User: The target is the WbuC family cupin fold metalloprotein from Chitinivibrio alkaliphilus.

Target sequence: MSMNDIFPKGIHPALEERLLRDSRNSHRRRSHYEIHDSLQDSTQRFLNIMQRDSYIPPHTHTSPGAWELFTLCRGAAEVLLFFDETSTISQRISLRSQRMPYFCEIPAGIAHSVYAQEDDTILLEIKPGPYTPKTRADQCAWAPSEESPQAKKFLQWLKTATIGDSY

Starting nanobody, numbered sequentially along the chain: QVQLVESGGGLVQAGGSLRLSCAASGSISGLLNTGWYRQAPGKQRELVATIYPSGYAFYADSVKGRFTISRDNAKNTVYLQMNSLKPEDTAVYYCRHIHVIGDEKVAYWGQGTQVTVSS

Structure prediction before any mutation:
């Protein structure tokens, strides 16, 4: 092994193909690739690889200062923000390759969700560490869980609703 | 436990201004957000504005551009500056905090302050 094995981290074709395949085969219809070396890293960085039918329930990050930055690597995605503790959509942010706004950063405590507008979408997500386990406080009680029979209907609503709509 | 006291309501003519205050007493540990809600007679309580500890704020469409929510962390007080008031803004205004306590979100509500906008 040469010194060239010490290479800046990046994605390569074989890794991308594996991540896309994993996302398509997952019951959640998404996969993750952790760029950070450990859960203790002060900055958590990962790829989120999503299919169009992947449902991420609306949630908050309730840890102090738990912002989260999203940017798009491939495909297209929509980030939704919700008013307060309600299902009312306060903002929709479209992320598309090489198009503004290029990224969005969500301040701590704001309820949000993200969905893929295209199959094989890849998002880069960045947030402070160290990792802390999710709790019930991070859940939005007004949204169906990922396993709910209502999840598909709710995802369709997320895709068609406009700012100011509530479920 | 947190107690919230609203103040600053009153009678004002259309086009006027009022500034509501929500003073919190007790522990502010775990504060996630503060919202202002309002309820007119015969109507459901509706969200007016929300502010987060970061200073980020959201507004209902009906008040955008006229109302400003702000926070004074030193005084544990959240304000709602209401400008260009309309008769449709007449309601009881409620302050609400959401706190994380243990693994749960807990809501604390104030008793409300009346705002009446006459034509």
């Amino acid at each position: 092994m040469s010194m060239n094995d010490i290479f800046p981290k990046g994605i390569h074709p074989a890794l991308e193909e594996r991540l896309l395949r994993d996302s398509r085969n997952s019951h959640r219809r998404r996969s993750h690739y952790e760029i950070h070396d450990s859960l203790q890293d002060s900055t958590q960085r990962f790829l989120n690889i999503m299919q169009r039918d992947s449902y991420i329930p609306p949630h908050t990050h309730t840890s102090p200062g738990a912002w989260e930055l999203f940017t798009l690597c491939r495909g297209a995605a929509e980030v939704l923000l919700f008013f307060d503790e309600t299902s009312t959509i306060s903002q929709r942010i479209s992320l598309r390759s090489q198009r503004m706004p290029y990224f969005c950063e969500i301040p701590a405590g704001i309820a949000h969700s993200v969905y893929a507008q295209e199959d094989d979408t890849i998002l880069l997500e960045i947030k402070p560490g160290p990792y802390t386990p999710k709790t019930r406080a991070d859940q939005c009680a007004w949204a169906p869980s990922e396993e709910s029979p209502q999840a598909k209907k709710f995802l369709q609503w997320l895709k068609t609703a406009t700012i100011g709509d509530s479920y | 436990q947190v107690q919230l006291v609203e103040s600053g309501g009153g009678l004002v003519q259309a086009g006027g201004s009022l500034r509501l205050s929500c003073a919190a007493s007790g522990s502010i540990s775990g504060l996630l957000n503060t919202g202002w809600y309002r309820q007119a007679p015969g109507k459901q309580r509706e969200l007016v504005a929300t502010i987060y500890p970061s200073g980020y704020a959201f507004y209902a469409d009906s008040v955008k551009g006229r109302f400003t929510i702000s926070r004074d962390n030193a005084k544990n007080t959240v304000y709602l500056q209401m400008n260009s008031l309309k008769p449709e803004d007449t309601a009881v205004y409620y302050c609400r905090h959401i706190h994380v306590i243990g693994d749960e979100k807990v809501a604390y509500w104030g008793q409300g302050t009346q705002v009446t906008v006459s034509s």

Advisor: All structures and binding effects here are computed predictions, not experimental measurements.

User: The first round makes K105L in the binder's CDR3. What happens?

Advisor: The edit is predicted to be severely damaging, so the starting design remains the baseline. K105 forms a salt bridge with target E85, hydrogen bonds to T60 and rests against A137. Leucine offers neither charge nor a side-chain hydrogen bond, which probably explains why the variant cannot be placed reliably on the target.

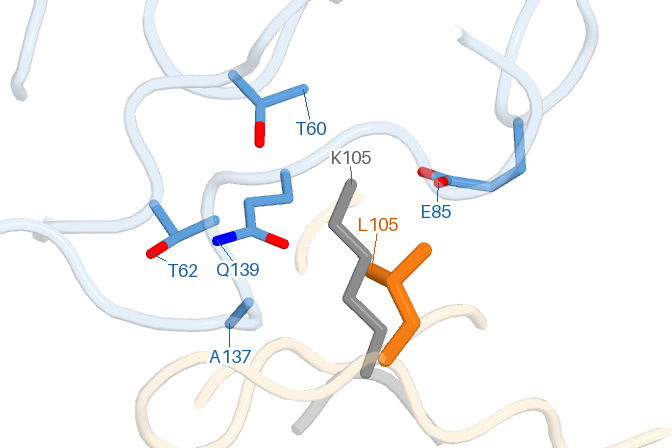
K105L is laid onto the earlier pose, with the old side chain gray, the new one orange and target T60, E85 and A137 blue. Only one of the repeated predictions is pictured each time, with dashes for its possible hydrogen bonds; the text follows the consensus of the predictions, so the two can differ.

User: What about F58L in CDR2?

Advisor: It is predicted to be neutral and is not kept. F58 lies against target L81, F83, S90 and I110, whereas leucine reaches only F83 and S90. Binder N33 also loses its hydrogen bond to target E85. A smaller hydrophobic side chain apparently suffices here.

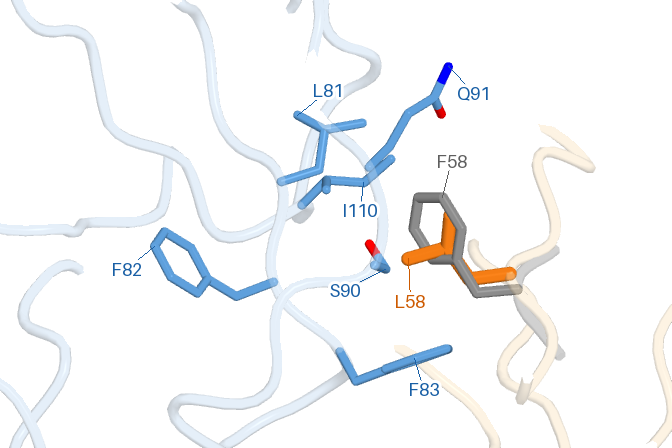
F58L is shown with target L81, F83, S90 and I110.

User: And Y52F in CDR2 together with R96G in CDR3?

Advisor: The pair ranks far lower and is dropped. In the baseline, Y52 sits against target G109 and I110, and R96 forms a salt bridge with target D84. The variant has no dependable pose. Losing the charge pair is a plausible cause, but the missing tyrosine hydroxyl could also matter.

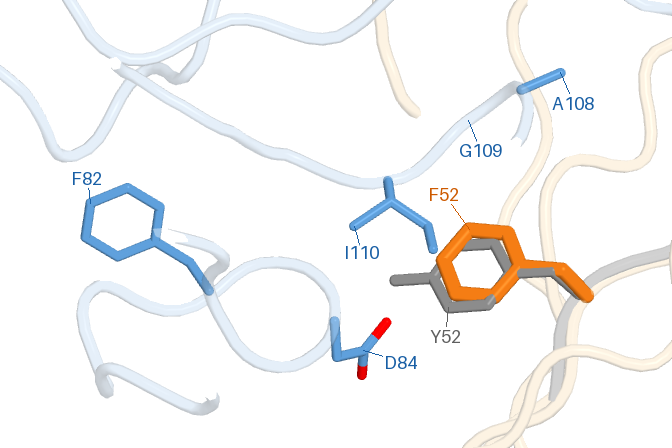
Y52F is overlaid on the earlier pose near target D84, G109 and I110.

User: How does I98P in CDR3 fare?

Advisor: It is predicted to impair binding greatly, so I98 stays. Isoleucine leans on target E85, while the proline variant finds no convincing placement. Proline restricts the backbone and lacks an amide hydrogen, so it may distort the start of CDR3.

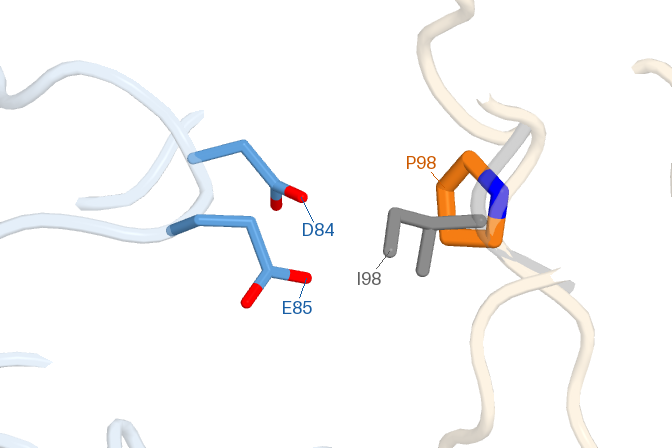
I98P is shown beside target D84 and E85.

User: What does Y56K do in CDR2?

Advisor: It is predicted to be tolerated, with no clear gain, and the baseline stands. Y56 covers target P107 and I110, while lysine touches only I110. Elsewhere, binder Y52 and K105 gain hydrogen bonds to the backbone of target D84 and Q139 respectively, and N33 loses its bond to E85. These shifts may roughly cancel.

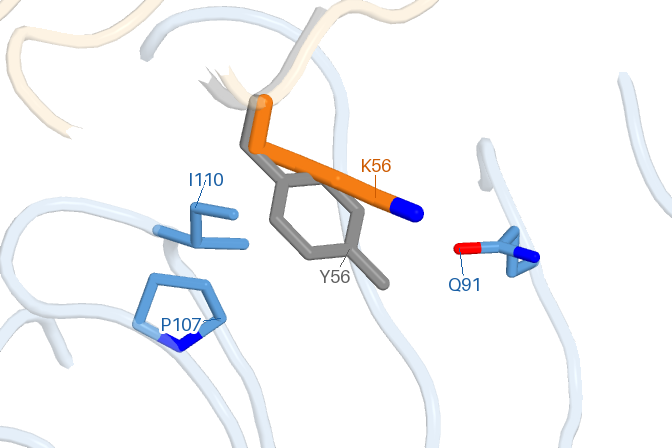
Y56K is shown with target Q91, P107 and I110.

User: Suppose L32F in CDR1 is combined with Y52L.

Advisor: The modelled interaction gets much weaker, and neither edit is kept. F32 still meets target T62 and G109, and L52 still meets G109 and I110, but the pose moves. Binder L47 loses target F83, F58 loses L81, and N33 loses its bond to E85. Altered bulk around G109 may reseat the binder, though either edit could be responsible.

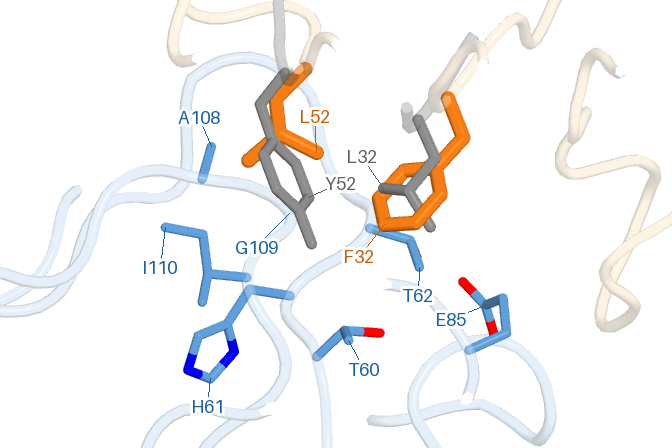
Y52L and L32F are shown around target T62, G109 and I110.

User: What comes of I98L?

Advisor: This edit is predicted to be beneficial and enters the baseline. Leucine rests on target E85 just as isoleucine does, so the differences lie elsewhere. Binder T50 gains a hydrogen bond to target D84, and framework A60 reaches target F83. In exchange, the bonds from binder N33 to E85 and Y37 to D84 disappear, and N33 now bonds to D84. Binder E104 also stops packing against target R136 but keeps their salt bridge. Moving the side chain's branch away from the backbone may let the surrounding residues settle better.

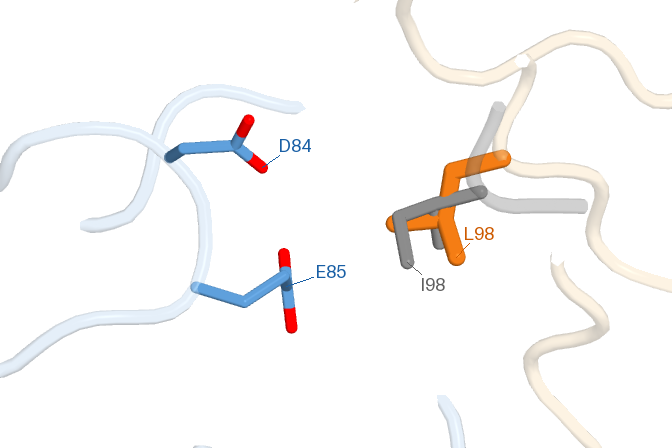
I98L is shown next to target D84 and E85.

User: How about F58H with R96Y?

Advisor: Together they are predicted to be strongly deleterious and are discarded. No reliable pose emerges. Histidine brings polarity to the largely hydrophobic patch of target L81, F83 and I110, and tyrosine cannot replace the salt bridge to D84. Both rounds that remove R96 fare badly, which suggests its charge matters, but neither changes it alone.

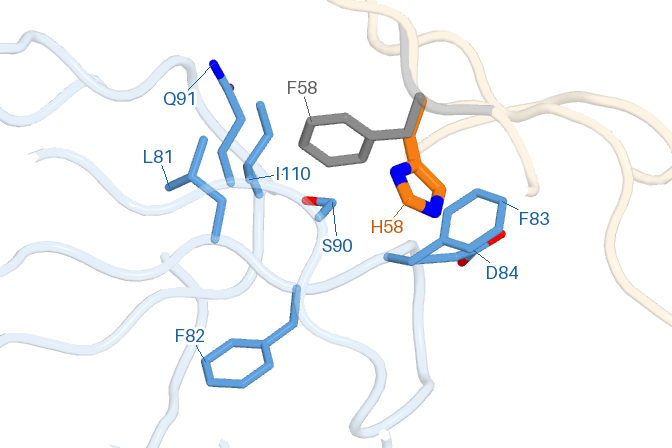
F58H is laid onto the earlier pose near target L81, F83, S90 and I110.

User: What if L32T and Y56Q are made together?

Advisor: The design ranks much lower, leaving the baseline unchanged. L32 contacts target T62 and G109, but threonine only grazes T62. Y56, which in this baseline touches target L81, P107 and I110 and hydrogen bonds to Q91, gives way to a glutamine that meets only I110. New hydrogen bonds from binder Y37 and Y52 to target D84 apparently do not compensate. Since lysine at 56 is tolerated with similarly sparse contact, L32T is the likelier culprit, though this is an inference.

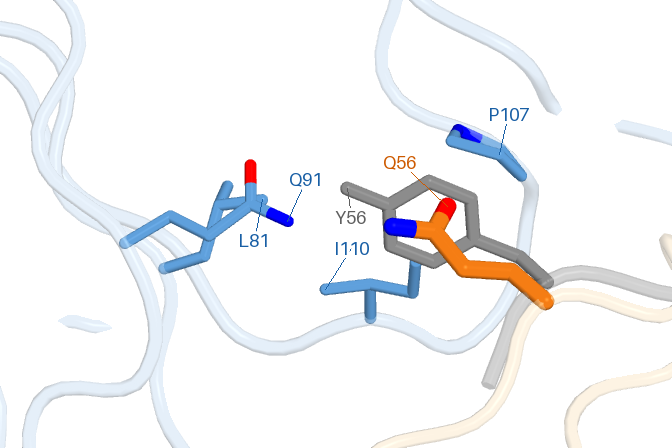
Y56Q is shown with target L81, Q91, P107 and I110.

User: And N33H in CDR1 plus D103H in CDR3?

Advisor: The pair is predicted to impair binding and is not carried forward. H103 preserves the contact with target T135 and the backbone-to-backbone hydrogen bond with A137. H33, however, bonds to target E85 instead of D84. Binder T50 loses its hold on D84 while Y37 gains a bond there, and L32 loses target G109. That rearrangement points toward position 33 without proving it responsible.

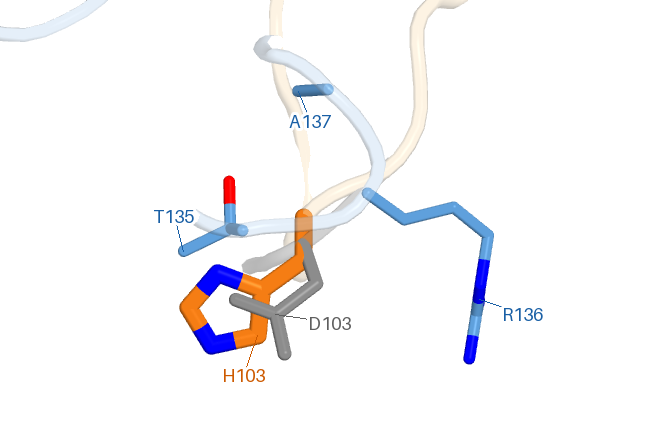
D103H is shown beside target T135, R136 and A137.

User: What happens with N33R and, in CDR3, E104D?

Advisor: They are predicted to be highly damaging, and both are dropped. R33 trades the hydrogen bond to target D84 for a salt bridge with E85, which binder R96 now also engages. D104 retains the salt bridge with target R136. Yet binder T50 again loses D84, and A60 loses target F83. The extra charge pairs may not repay that disruption, although the shorter acid at 104 could also contribute.

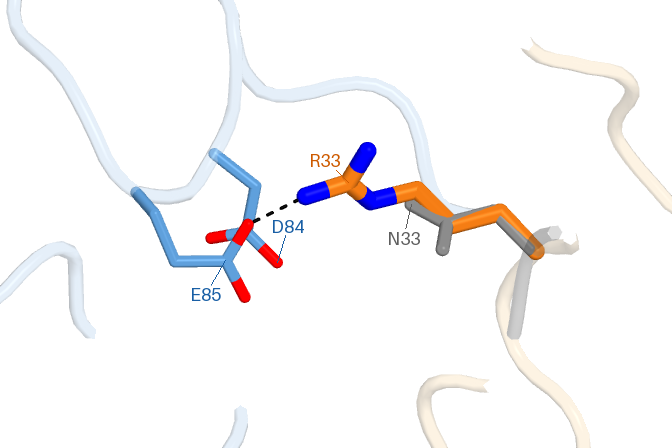
N33R is shown with target D84 and E85.

User: What about N33T alone?

Advisor: The modelled interaction gets stronger, and T33 joins L98 in the baseline. Threonine gives up the hydrogen bond to target D84 and only brushes that residue, while binder T50 gains contact with target F83. A compact side chain may leave T50 room to settle, which would fit its lost contacts in the variants with bulkier histidine or arginine at 33.

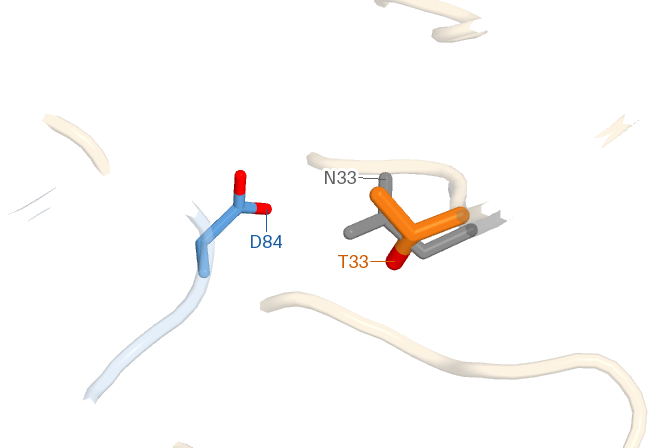
N33T is shown beside target D84.

User: How does S54D in CDR2 do?

Advisor: It ranks far lower, so serine stays. S54 sits against target P107, and the aspartate variant has no trustworthy pose. A larger, charged group beside a nonpolar proline ring may be costly, though that lone contact does not fully explain so large a drop.

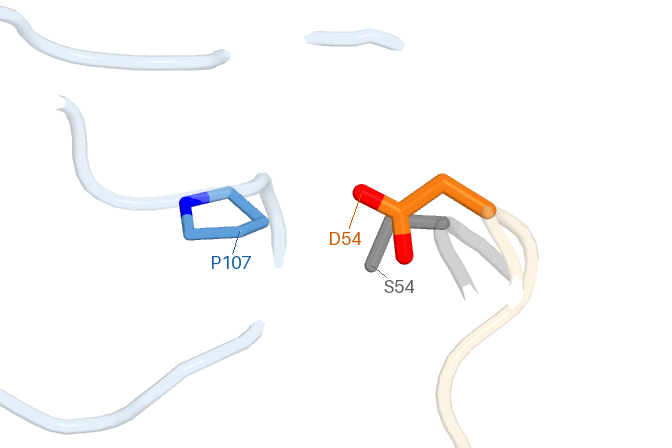
S54D is shown next to target P107.

User: And Y56F with F58M?

Advisor: The combination is predicted to be advantageous and becomes the baseline. F56 forgoes the hydrogen bond to target Q91, keeps P107 and I110, and adds L81. F58 touches only target F83 and S90 in the preceding baseline, whereas M58 also reaches F82 and I110. A nonpolar ring beside a flexible methionine probably covers this hydrophobic patch more fully, but the credit cannot be divided between them.

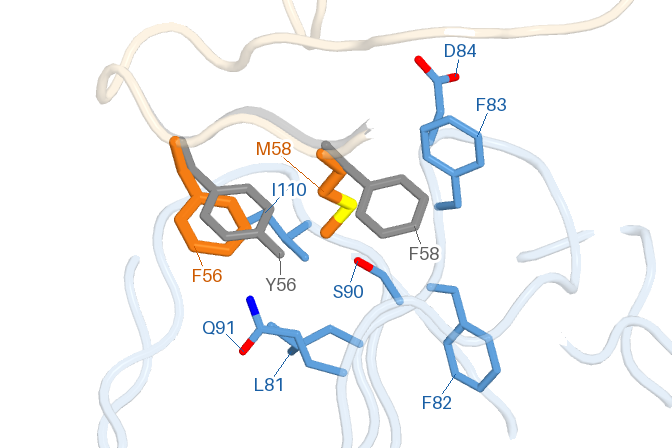
F58M and Y56F are shown with target L81, F82, F83, S90, Q91 and I110.

User: What does K105D do?

Advisor: The modelled interaction becomes far weaker, and lysine is retained. K105 now combines its salt bridge to target E85 with hydrogen bonds to the backbone of A137 and Q139. The aspartate variant cannot be positioned with confidence. Its short, negative side chain would be unable to make those bonds and would likely repel E85. As with leucine, the loss of a long, positive donor seems decisive.

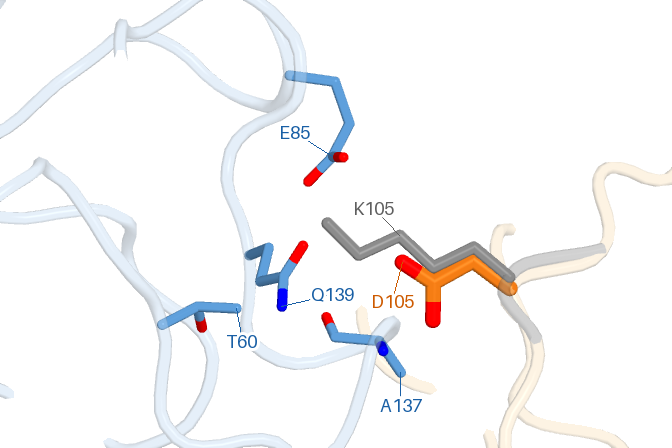
K105D is overlaid on the earlier pose near target E85, A137 and Q139.

User: Which design is best overall?

Advisor: The one carrying N33T, Y56F, F58M and I98L. It ranks far higher than the start, and its interface is predicted with confidence.

Final sequence: QVQLVESGGGLVQAGGSLRLSCAASGSISGLLTTGWYRQAPGKQRELVATIYPSGFAMYADSVKGRFTISRDNAKNTVYLQMNSLKPEDTAVYYCRHLHVIGDEKVAYWGQGTQVTVSS

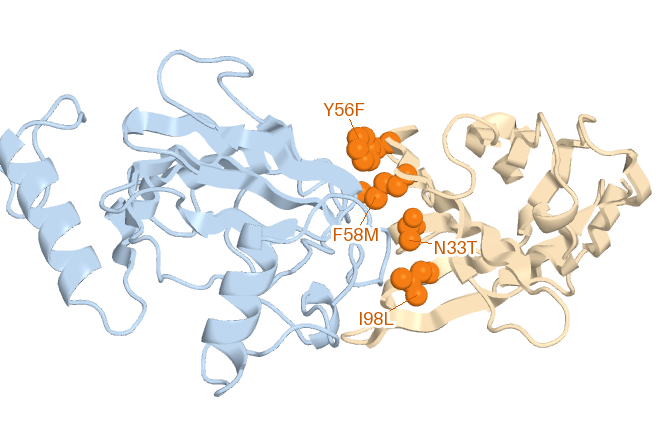
The final complex shows the target in pale blue, the binder in pale orange and the side chains that differ from the start as orange spheres.

User: So what does this target want from a binder?

Advisor: The predictions favor positive partners for its acidic D84 and E85. Binder K105 at E85 has the clearest support, with R96 at D84 supported by paired edits. Binder T50 and Y52 add hydrogen bonds to D84, and the models prefer leucine at 98 and a compact threonine at 33 nearby.

They also favor nonpolar coverage of target L81, F82, F83, P107 and I110, supplied by binder F56 and M58 with help from L47 and A60. Positions 56 and 58 allow some variation. Binder L32 and Y52 appear well fitted around target G109. In CDR3, V100 meets target T62 and A137, D103 bonds to A137 through the backbone, and E104 pairs with R136.

The predictions argue against leucine or aspartate at binder position 105, proline at 98 and aspartate at 54. Less certainly, they disfavor replacing L32, Y52 or R96, or putting a bulky residue at 33, even when it makes a new salt bridge.